# Nanobody Loops on a Strand-Rich Protein Face: Reading Mutations Through Their Contacts

Target, DUF1934 domain-containing protein from Eubacteriales: MHLKKKTKFYYQSVIVHEDDRISSHFEAEGSRETKNNSEIWTVESSEHGQMRFYLEKDEVHLYHDKSHLKLRRDQRIPVAYQTAYGILDLESELVQYAWDDQRLKLAYRLYDRKTLISKVYLTLVLR

Starting nanobody, numbered sequentially along the chain: DVQLVESGGGLVQPGGSLRLSCAASESSISFYDMAWYRQGPGEQRELVAVIYYFGRTNYADSVKGRFTISRDNAKNMVYLLMSNLRPEDTAVYYCNRDGRPPWGQGTQVTVSS

In silico complex, binder last:
């Protein structure tokens, strides 16, 4: 069964690295789509590009530009992290993950080998 | 918008050393990946060295072992220490943030006897 609906999003994120943090927030158009028991939220921003979230039971796949970030609940897994200067072999860990008809909340960590390099807190709110 | 100003270039003999500086202003570099590119006479701009926001570095094969990129986030600075310079390192060197504009005017490095 395939349903797709135009949706407005409020995006908010906080990225923490050591003692430093940076916040980002914006409103954007997009869509919400249910396809083959998969929930897909697409955020369209002229400034930040397209972000696509595949929301599964214990995994989230985030596509942004050419990057694919795979997040699995309570597991540290390898990811091929795309940067402007090449691809890095990092690991991700999905720490908090919940969504409903009104919002998505994610908390995840990125590691370079054994070293925690960032914590990311991300919220999408449907408006 | 970030502004990037390169300095430290000059004329040097083969085997010599130079330290390039990139001063960033109007915006912090702390959460950004930074890089040095170079462009030789009649050549395309090429990536030379990268330093990611968390400190990992990567280098073009042609400069590996001879060049060292570093950053000082508190001073909003990026550096390129170039050792054992060769004539083929002659180029205009550009600092870059996150693989996109703006580009500065660069700093000329000339390696010649």
């Amino acid at each position: 069964m395939h349903l797709k609906k135009k949706t407005k999003f409020y995006y908010q994120s906080v990225i923490v690295h050591e003692d430093d943090r940076i916040s980002s927030h914006f409103e954007a158009e997009g869509s919400r789509e249910t396809k083959n028991n998969s929930e897909i939220w697409t955020v369209e921003s002229s400034e930040h590009g397209q972000m696509r979230f595949y929301l599964e039971k214990d995994e989230v796949h985030l596509y942004h530009d050419k990057s694919h970030l795979k997040l699995r609940r309570d597991q540290r897994i390898p990811v091929a992290y795309q940067t402007a200067y090449g691809i890095l072999d990092l690991e991700s860990e999905l720490v908090q993950y919940a969504w409903d008809d009104q919002r998505l909340k994610l908390a995840y960590r990125l590691y370079d080998r054994k070293t925690l390099i960032s914590k990311v807190y991300l919220t999408l709110v449907l408006r | 918008d970030v502004q990037l100003v390169e300095s430290g270039g000059g004329l040097v003999q083969p085997g010599g050393s130079l330290r390039l500086s990139c001063a960033a202003s109007e915006s912090s570099i702390s959460f950004y990946d930074m890089a040095w590119y170079r462009q030789g006479p009649g050549e395309q701009r090429e990536l030379v060295a990268v330093i990611y926001y968390f400190g990992r570095t990567n280098y073009a094969d042609s400069v590996k072992g001879r060049f060292t990129i570093s950053r000082d986030n508190a001073k909003n600075m990026v550096y390129l220490l170039m050792s054992n310079l060769r004539p083929e390192d002659t180029a205009v060197y550009y600092c870059n943030r996150d693989g996109r504009p703006p580009w500065g005017q660069g700093t000329q490095v000339t390696v010649s006897s």

Every structure and every binding effect described here is computed; none has been measured.

## CDR2 position 53, beside H17 and S118

The first candidate carries one mutation, Y53->W, in CDR2. In the parent, the design each candidate is built from and compared with, Y53 packs against the target's H17 and hydrogen-bonds to its S118. The candidate is predicted to bind about as well as the parent, so the parent stays unchanged. W53 still packs on H17 and now also on S118, but the hydrogen bond to S118 is gone, as is one from the binder's N96 backbone to the target's Y85. A larger aromatic surface may be offsetting the lost polar contacts.

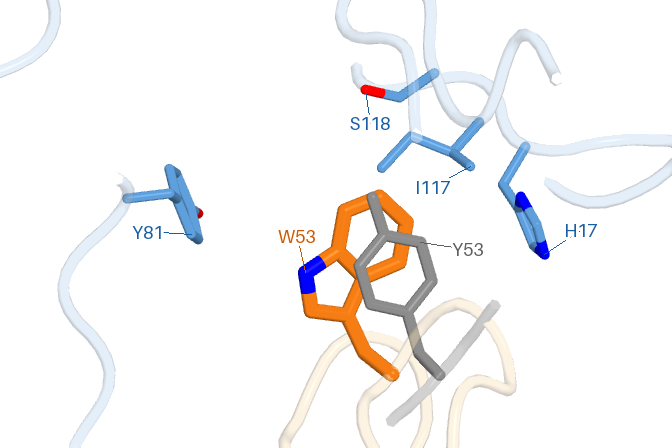
Y53->W near target residues H17, Y81, I117 and S118, with the old side chain in gray, the new one in orange and the target's residues in blue. Only one of the repeated predictions is pictured each time, with dashes for its possible hydrogen bonds; the description keeps to bonds found in a majority of the models.

## CDR1 and CDR3 around Y85

The next candidate combines A35->V in CDR1 with R97->T in CDR3. A35 is a small residue packed against the target's Y85, while R97 makes only marginal contact with that same tyrosine. Together the mutations are predicted to diminish binding, and the parent is kept. V35 still packs on Y85 and T97 remains marginal, yet the binder's Y37 no longer packs there and N96 loses both its backbone and side-chain hydrogen bonds to Y85. Valine is bulkier than alanine and may crowd this spot, but the pair was not tested apart, so the blame cannot be assigned.

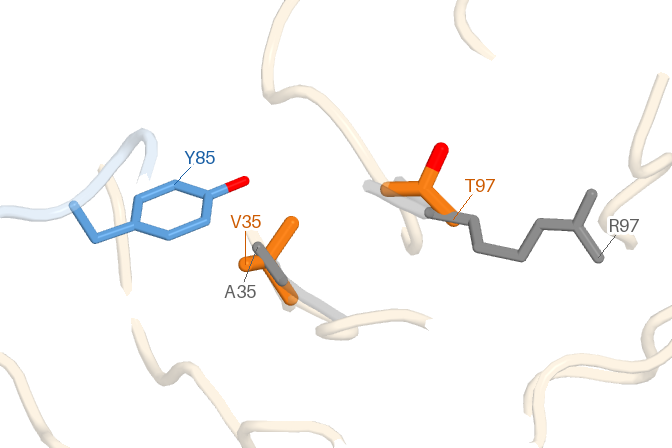
A35->V and R97->T near target residue Y85.

Another candidate joins F31->P in CDR1 to D98->L in CDR3. F31 packs across the target's I15, H17, D20, R21 and I22; D98 makes a backbone hydrogen bond to Y85. This pair is predicted to be severely damaging, and it is not carried forward. The model cannot place the candidate reliably on the target, so there are no new contacts to compare. Proline has no aromatic ring to replace phenylalanine's broad packing, which may contribute, though the share due to D98->L is unknown.

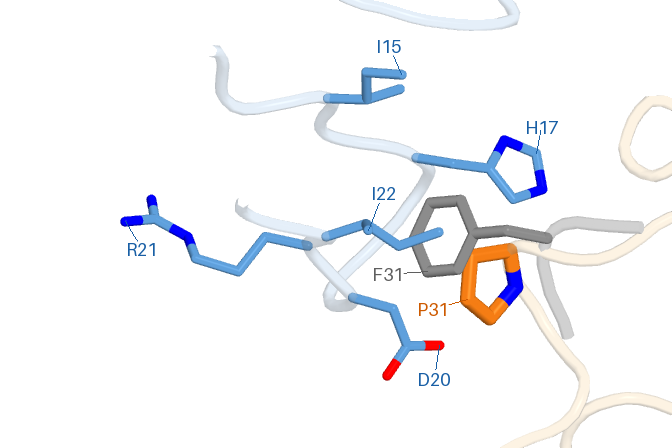
F31->P near target residues I15, H17, D20, R21 and I22.

## CDR2 between Y85 and D112

Here V50->G and R56->G arrive together, both in CDR2. V50 packs on the target's Y85. R56 forms a salt bridge with the target's D112, although it also sits near the like-charged R113. The candidate ranks far lower than the parent, which remains in place. Again no dependable placement emerges. Glycine has no side chain with which to pack or pair charges, so both contacts would be lost; which loss matters more is not resolved.

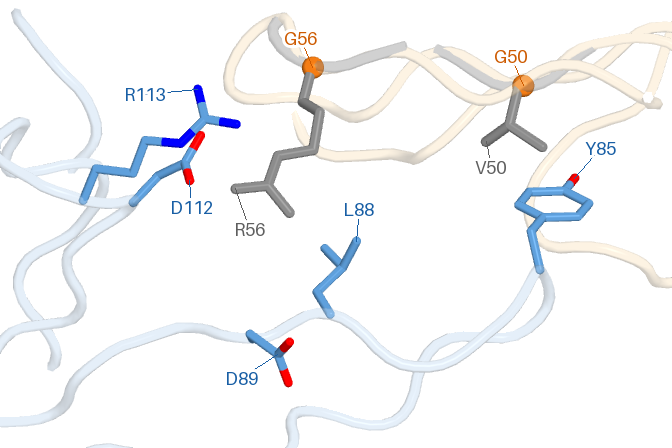
V50->G and R56->G near target residues Y85, L88, D89, D112 and R113, with the variant laid onto the earlier design's pose.

Position 56 changes again in a candidate with M34->V in CDR1 and R56->Q in CDR2. M34 makes only slight contact with the target's Y85, and R56 has the same salt bridge to D112. The combination is expected to hurt binding badly, so the parent stands. The whole binder settles differently: Q56 packs on the target's I117, while Y53 loses H17, F54 loses D112 and N96 loses its side-chain hydrogen bond to Y85. Glutamine is uncharged and cannot replace the salt bridge, a plausible part of the loss, but the shifted pose and the second mutation prevent a firm conclusion.

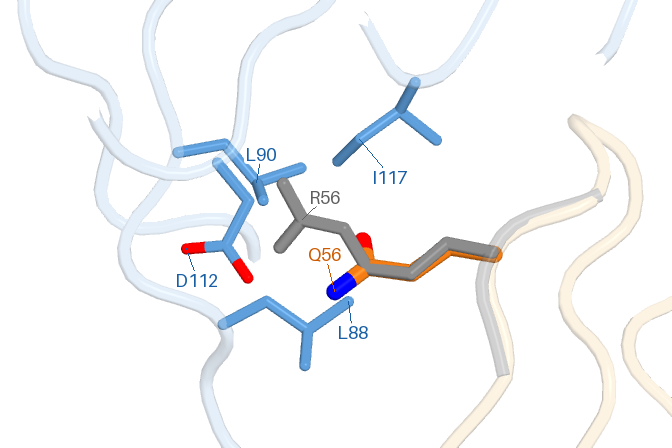
R56->Q near target residues L88, L90, D112 and I117, with the old binder laid onto the new pose.

## The tip of CDR2 and the turn of CDR3

This candidate pairs G55->Y in CDR2 with D98->G in CDR3. G55 has no steady contact with the target, whereas D98 offers its backbone hydrogen bond to Y85. The pair is predicted to boost binding by a large margin, and both mutations enter the parent. Y55 now packs on the target's I15, H17 and I22, and G98 keeps the backbone bond to Y85. The pose also shifts: F31 gives up I15, H17 and D20, while S27 and S28 gain contacts with the target's E47. Tyrosine adds an aromatic surface where glycine had none, a likely benefit, but the gain belongs to the pair until the two are separated.

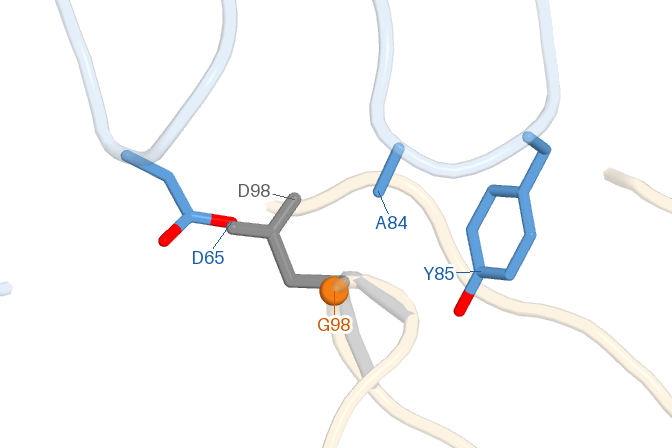
D98->G near target residues D65, A84 and Y85, with the old binder laid onto the new pose.

From this new parent, G98->S is tried alone. G98 has only its backbone hydrogen bond to the target's Y85. The change is predicted to be tolerated, with binding about the same, and G98 stays. S98 keeps the backbone bond and adds a side-chain hydrogen bond to the target's D65, but S28 loses one to H48. One polar contact gained and another lost may roughly cancel.

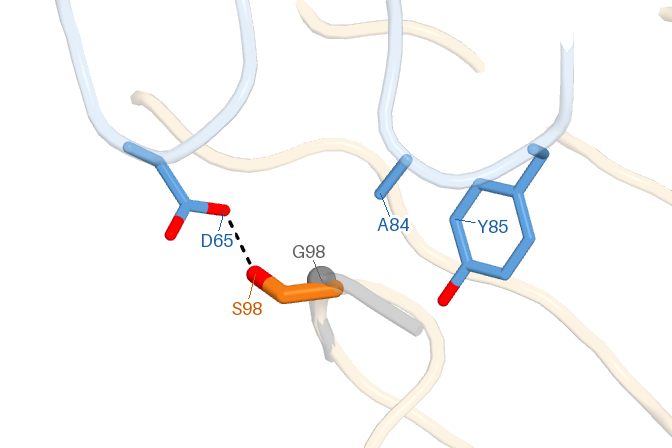
G98->S near target residues D65, A84 and Y85.

## CDR1 and its neighbors in the new pose

D33->N in CDR1 and V50->I in CDR2 come next, as a pair. Both original residues pack on the target's Y85. The candidate is predicted to bind far worse, and neither mutation is kept. No trustworthy pose is available, so the contacts do not explain the drop. Asparagine removes a negative charge and isoleucine adds bulk; either change, or both, could be responsible.

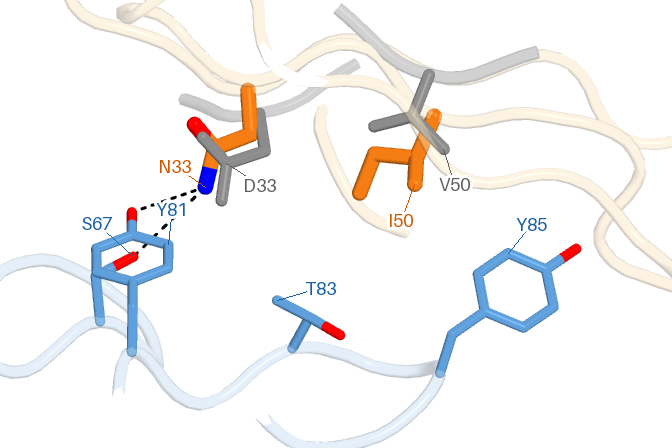
D33->N and V50->I near target residues S67, Y81, T83 and Y85.

F31->V is a single mutation in CDR1. In the shifted pose, F31 packs on the target's Y11, S24, F26, H48 and M51, and its backbone hydrogen-bonds to H64. The candidate ranks lower than the parent, so F31 remains. V31 holds on to Y11, H48, M51 and the backbone bond, and now packs on H64, but it no longer reaches S24 or F26. New contacts from Y32, D33 and Y52 do not make up the difference. Valine's smaller, non-aromatic side chain probably covers this patch less well.

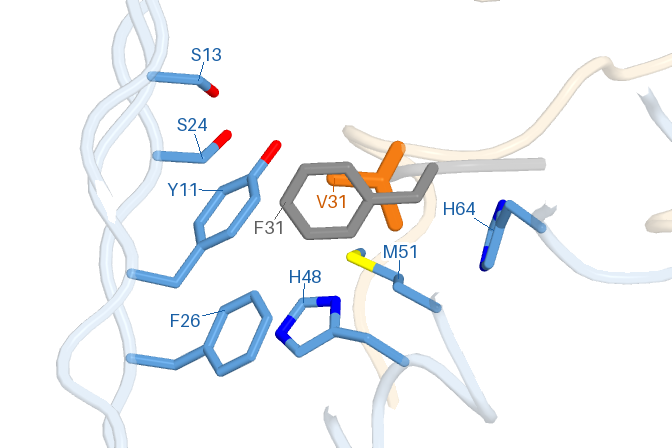
F31->V near target residues Y11, S13, S24, F26, H48, M51 and H64.

## CDR3 position 99, then CDR1 and CDR2 together

G99->I, also alone, falls in CDR3, where G99 makes a backbone hydrogen bond to the target's Y85. It is predicted to be strongly damaging and is dropped. I99 packs on Y85 but loses that backbone bond; elsewhere Y55 loses I15 and R100 loses its salt bridge with D65. Isoleucine's side chain is purely hydrophobic, so it probably cannot compensate for the missing polar contacts.

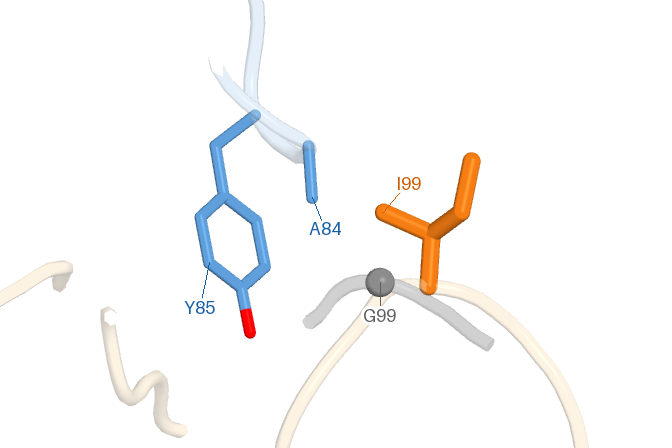
G99->I near target residues A84 and Y85.

The following candidate has Y32->N in CDR1 and Y53->F in CDR2. Y32 hydrogen-bonds to the backbone of the target's H48 and packs on H48, H64 and D65; Y53 packs on I15. Together the changes are expected to hurt, and the parent is retained. F53 still packs on I15, but N32 makes only faint contact with its old neighbors, and S28 loses its contacts with E47 and H48. Asparagine is smaller and lacks an aromatic ring, which makes Y32->N the likelier culprit, though the pair leaves this unproven.

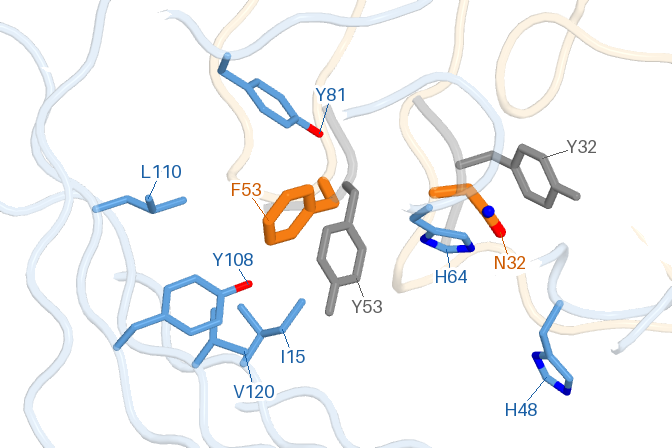
Y32->N and Y53->F near target residues I15, H48, H64, Y81, Y108, L110 and V120.

## CDR2 and CDR3 on either side of the contact face

R56->L in CDR2 is combined with G99->N in CDR3. R56 packs on the target's L88 and I117 and forms the salt bridge with D112; G99 has its backbone bond to Y85. The pair is predicted to be advantageous, and both mutations join the parent. L56 packs only on I117, while N99 makes backbone hydrogen bonds to K66 and Y85, a side-chain hydrogen bond to the backbone of A84, and packing contacts with A84 and Y85. Asparagine's polar side chain may outweigh the lost salt bridge, but the benefit can be credited only to the pair.

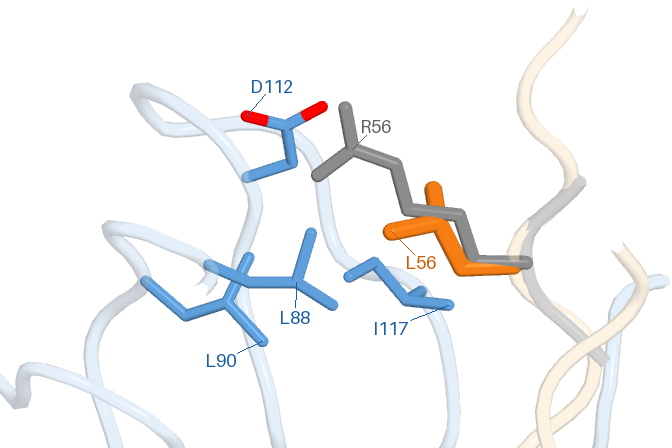
R56->L near target residues L88, L90, D112 and I117.

Y53->W now returns as a single mutation in this changed setting. Y53 packs on the target's I15 alone. This time the candidate is predicted to bind better, and W53 is carried forward. It packs on I15, Y108, L110 and V120 and hydrogen-bonds to Y81, despite the loss of a few polar contacts from S28, D33 and G98. Tryptophan's large aromatic surface suits this mostly hydrophobic patch, which may explain why the same mutation matters more here than in the starting pose.

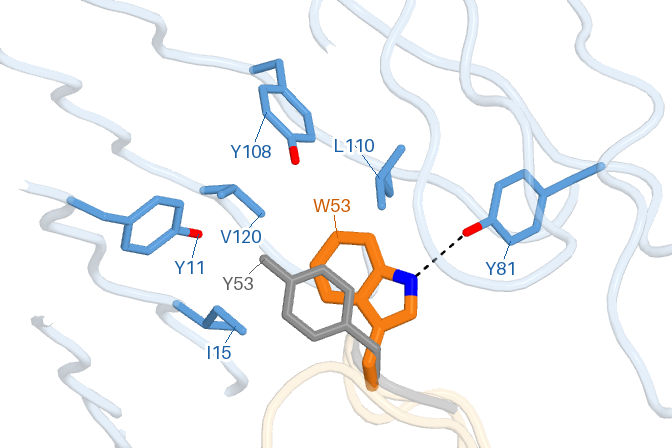
Y53->W near target residues Y11, I15, Y81, Y108, L110 and V120.

## CDR2 position 54 on the hydrophobic strands

F54->Q in CDR2 is paired with R100->L in CDR3. F54 packs on the target's Y81, L88, L90, L110 and I117, with a backbone hydrogen bond to S118; R100 has a salt bridge with D65 and lies near the like-charged K66. Predicted binding is essentially unchanged, so the parent keeps both original residues. Q54 retains L110 and the backbone bond and gains packing and a hydrogen bond with Y108, while L100 has only slight contact with K66. Polar gains may balance lost packing and charge pairing, but the pair could also hide opposing effects.

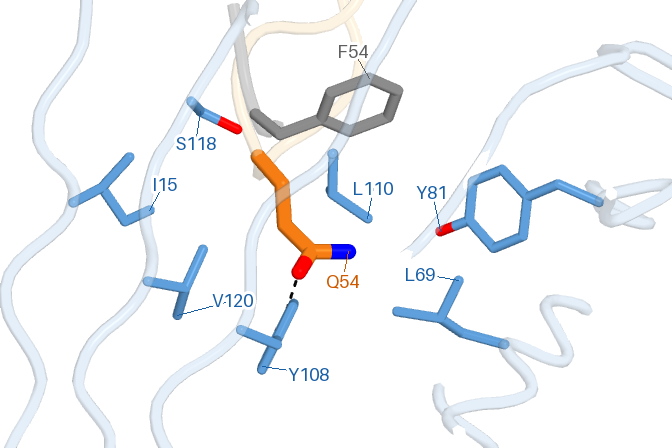
F54->Q near target residues I15, L69, Y81, Y108, L110, S118 and V120.

S27->Y in CDR1 accompanies F54->M in CDR2. S27 hydrogen-bonds to the backbone of the target's E47, and F54 has the packing just described. The candidate is predicted to bind worse and is set aside. Y27 merely grazes S46 and E47; M54 keeps Y81, L110 and the backbone bond but loses L88, L90 and I117. W53 also loses Y108, L110 and V120. Methionine is hydrophobic but not aromatic, which may weaken the packing, though S27->Y could share the blame.

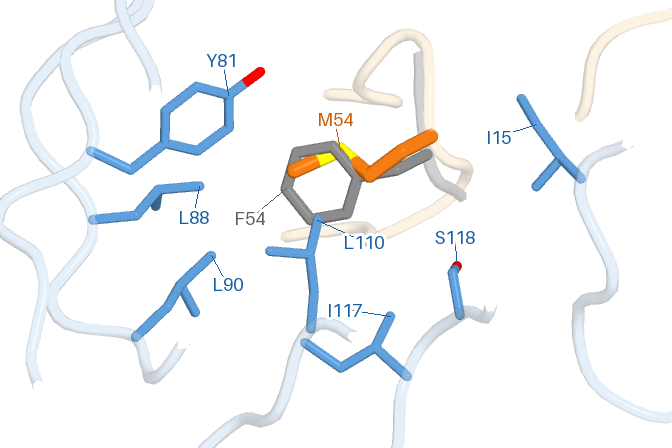
F54->M near target residues I15, Y81, L88, L90, L110, I117 and S118.

F54->V tests the position alone. Starting from the same F54 contacts, it is predicted to diminish binding, and F54 stays. V54 packs only on L110, though its backbone bond to S118 survives, and W53 again loses Y108, L110 and V120. Valine is probably too small to cover the patch that phenylalanine fills.

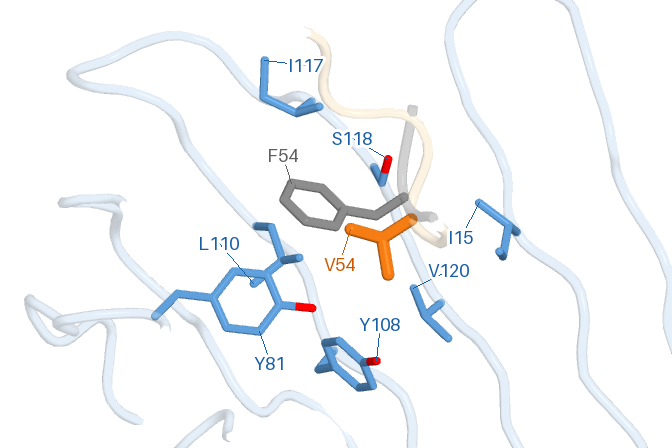
F54->V near target residues I15, Y81, Y108, L110, I117, S118 and V120.

The best design overall is therefore the parent carrying Y53->W, G55->Y, R56->L, D98->G and G99->N, predicted to bind far better than the starting nanobody: DVQLVESGGGLVQPGGSLRLSCAASESSISFYDMAWYRQGPGEQRELVAVIYWFYLTNYADSVKGRFTISRDNAKNMVYLLMSNLRPEDTAVYYCNRGNRPPWGQGTQVTVSS

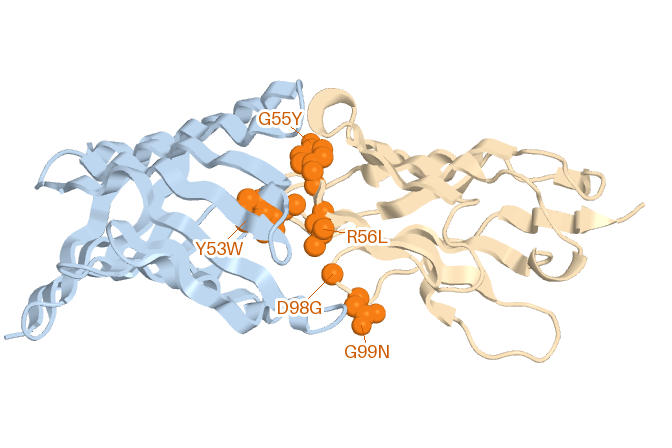
The whole final complex, with the target in pale blue, the binder in pale orange and the side chains that differ from the start as orange spheres.

## What this target wants from a binder

The predictions favor broad, mainly aromatic packing from CDR2. W53 suits the patch of I15, Y108, L110 and V120, and F54 covers the neighboring hydrophobic residues better than valine does. Methionine also looks weaker at 54, though only in a pair, while glutamine's paired result leaves some room for polarity. Y55 is a promising partner against I15, H17 and I22, but its gain came together with D98->G.

In CDR1, F31 deserves to stay large and aromatic, and Y32 probably does too, although its test was shared. Around the target's Y85, the predictions favor caution: changes at A35, D33 and V50 all appeared in losing pairs, so none is individually condemned. At 98, glycine and serine look interchangeable in the later pose. At 99, asparagine belongs to a winning pair, whereas isoleucine alone is strongly disfavored, so polar contact seems to suit this spot better than hydrophobic bulk.

Charge calls for a lighter touch. Replacing R56 accompanied heavy losses in the early pose, yet leucine there was part of a later gain, so its salt bridge with D112 does not appear indispensable. The bridge from R100 to D65 may be similarly negotiable. What the predictions most clearly advise against is shrinking F31 or F54 to valine, or placing isoleucine at 99.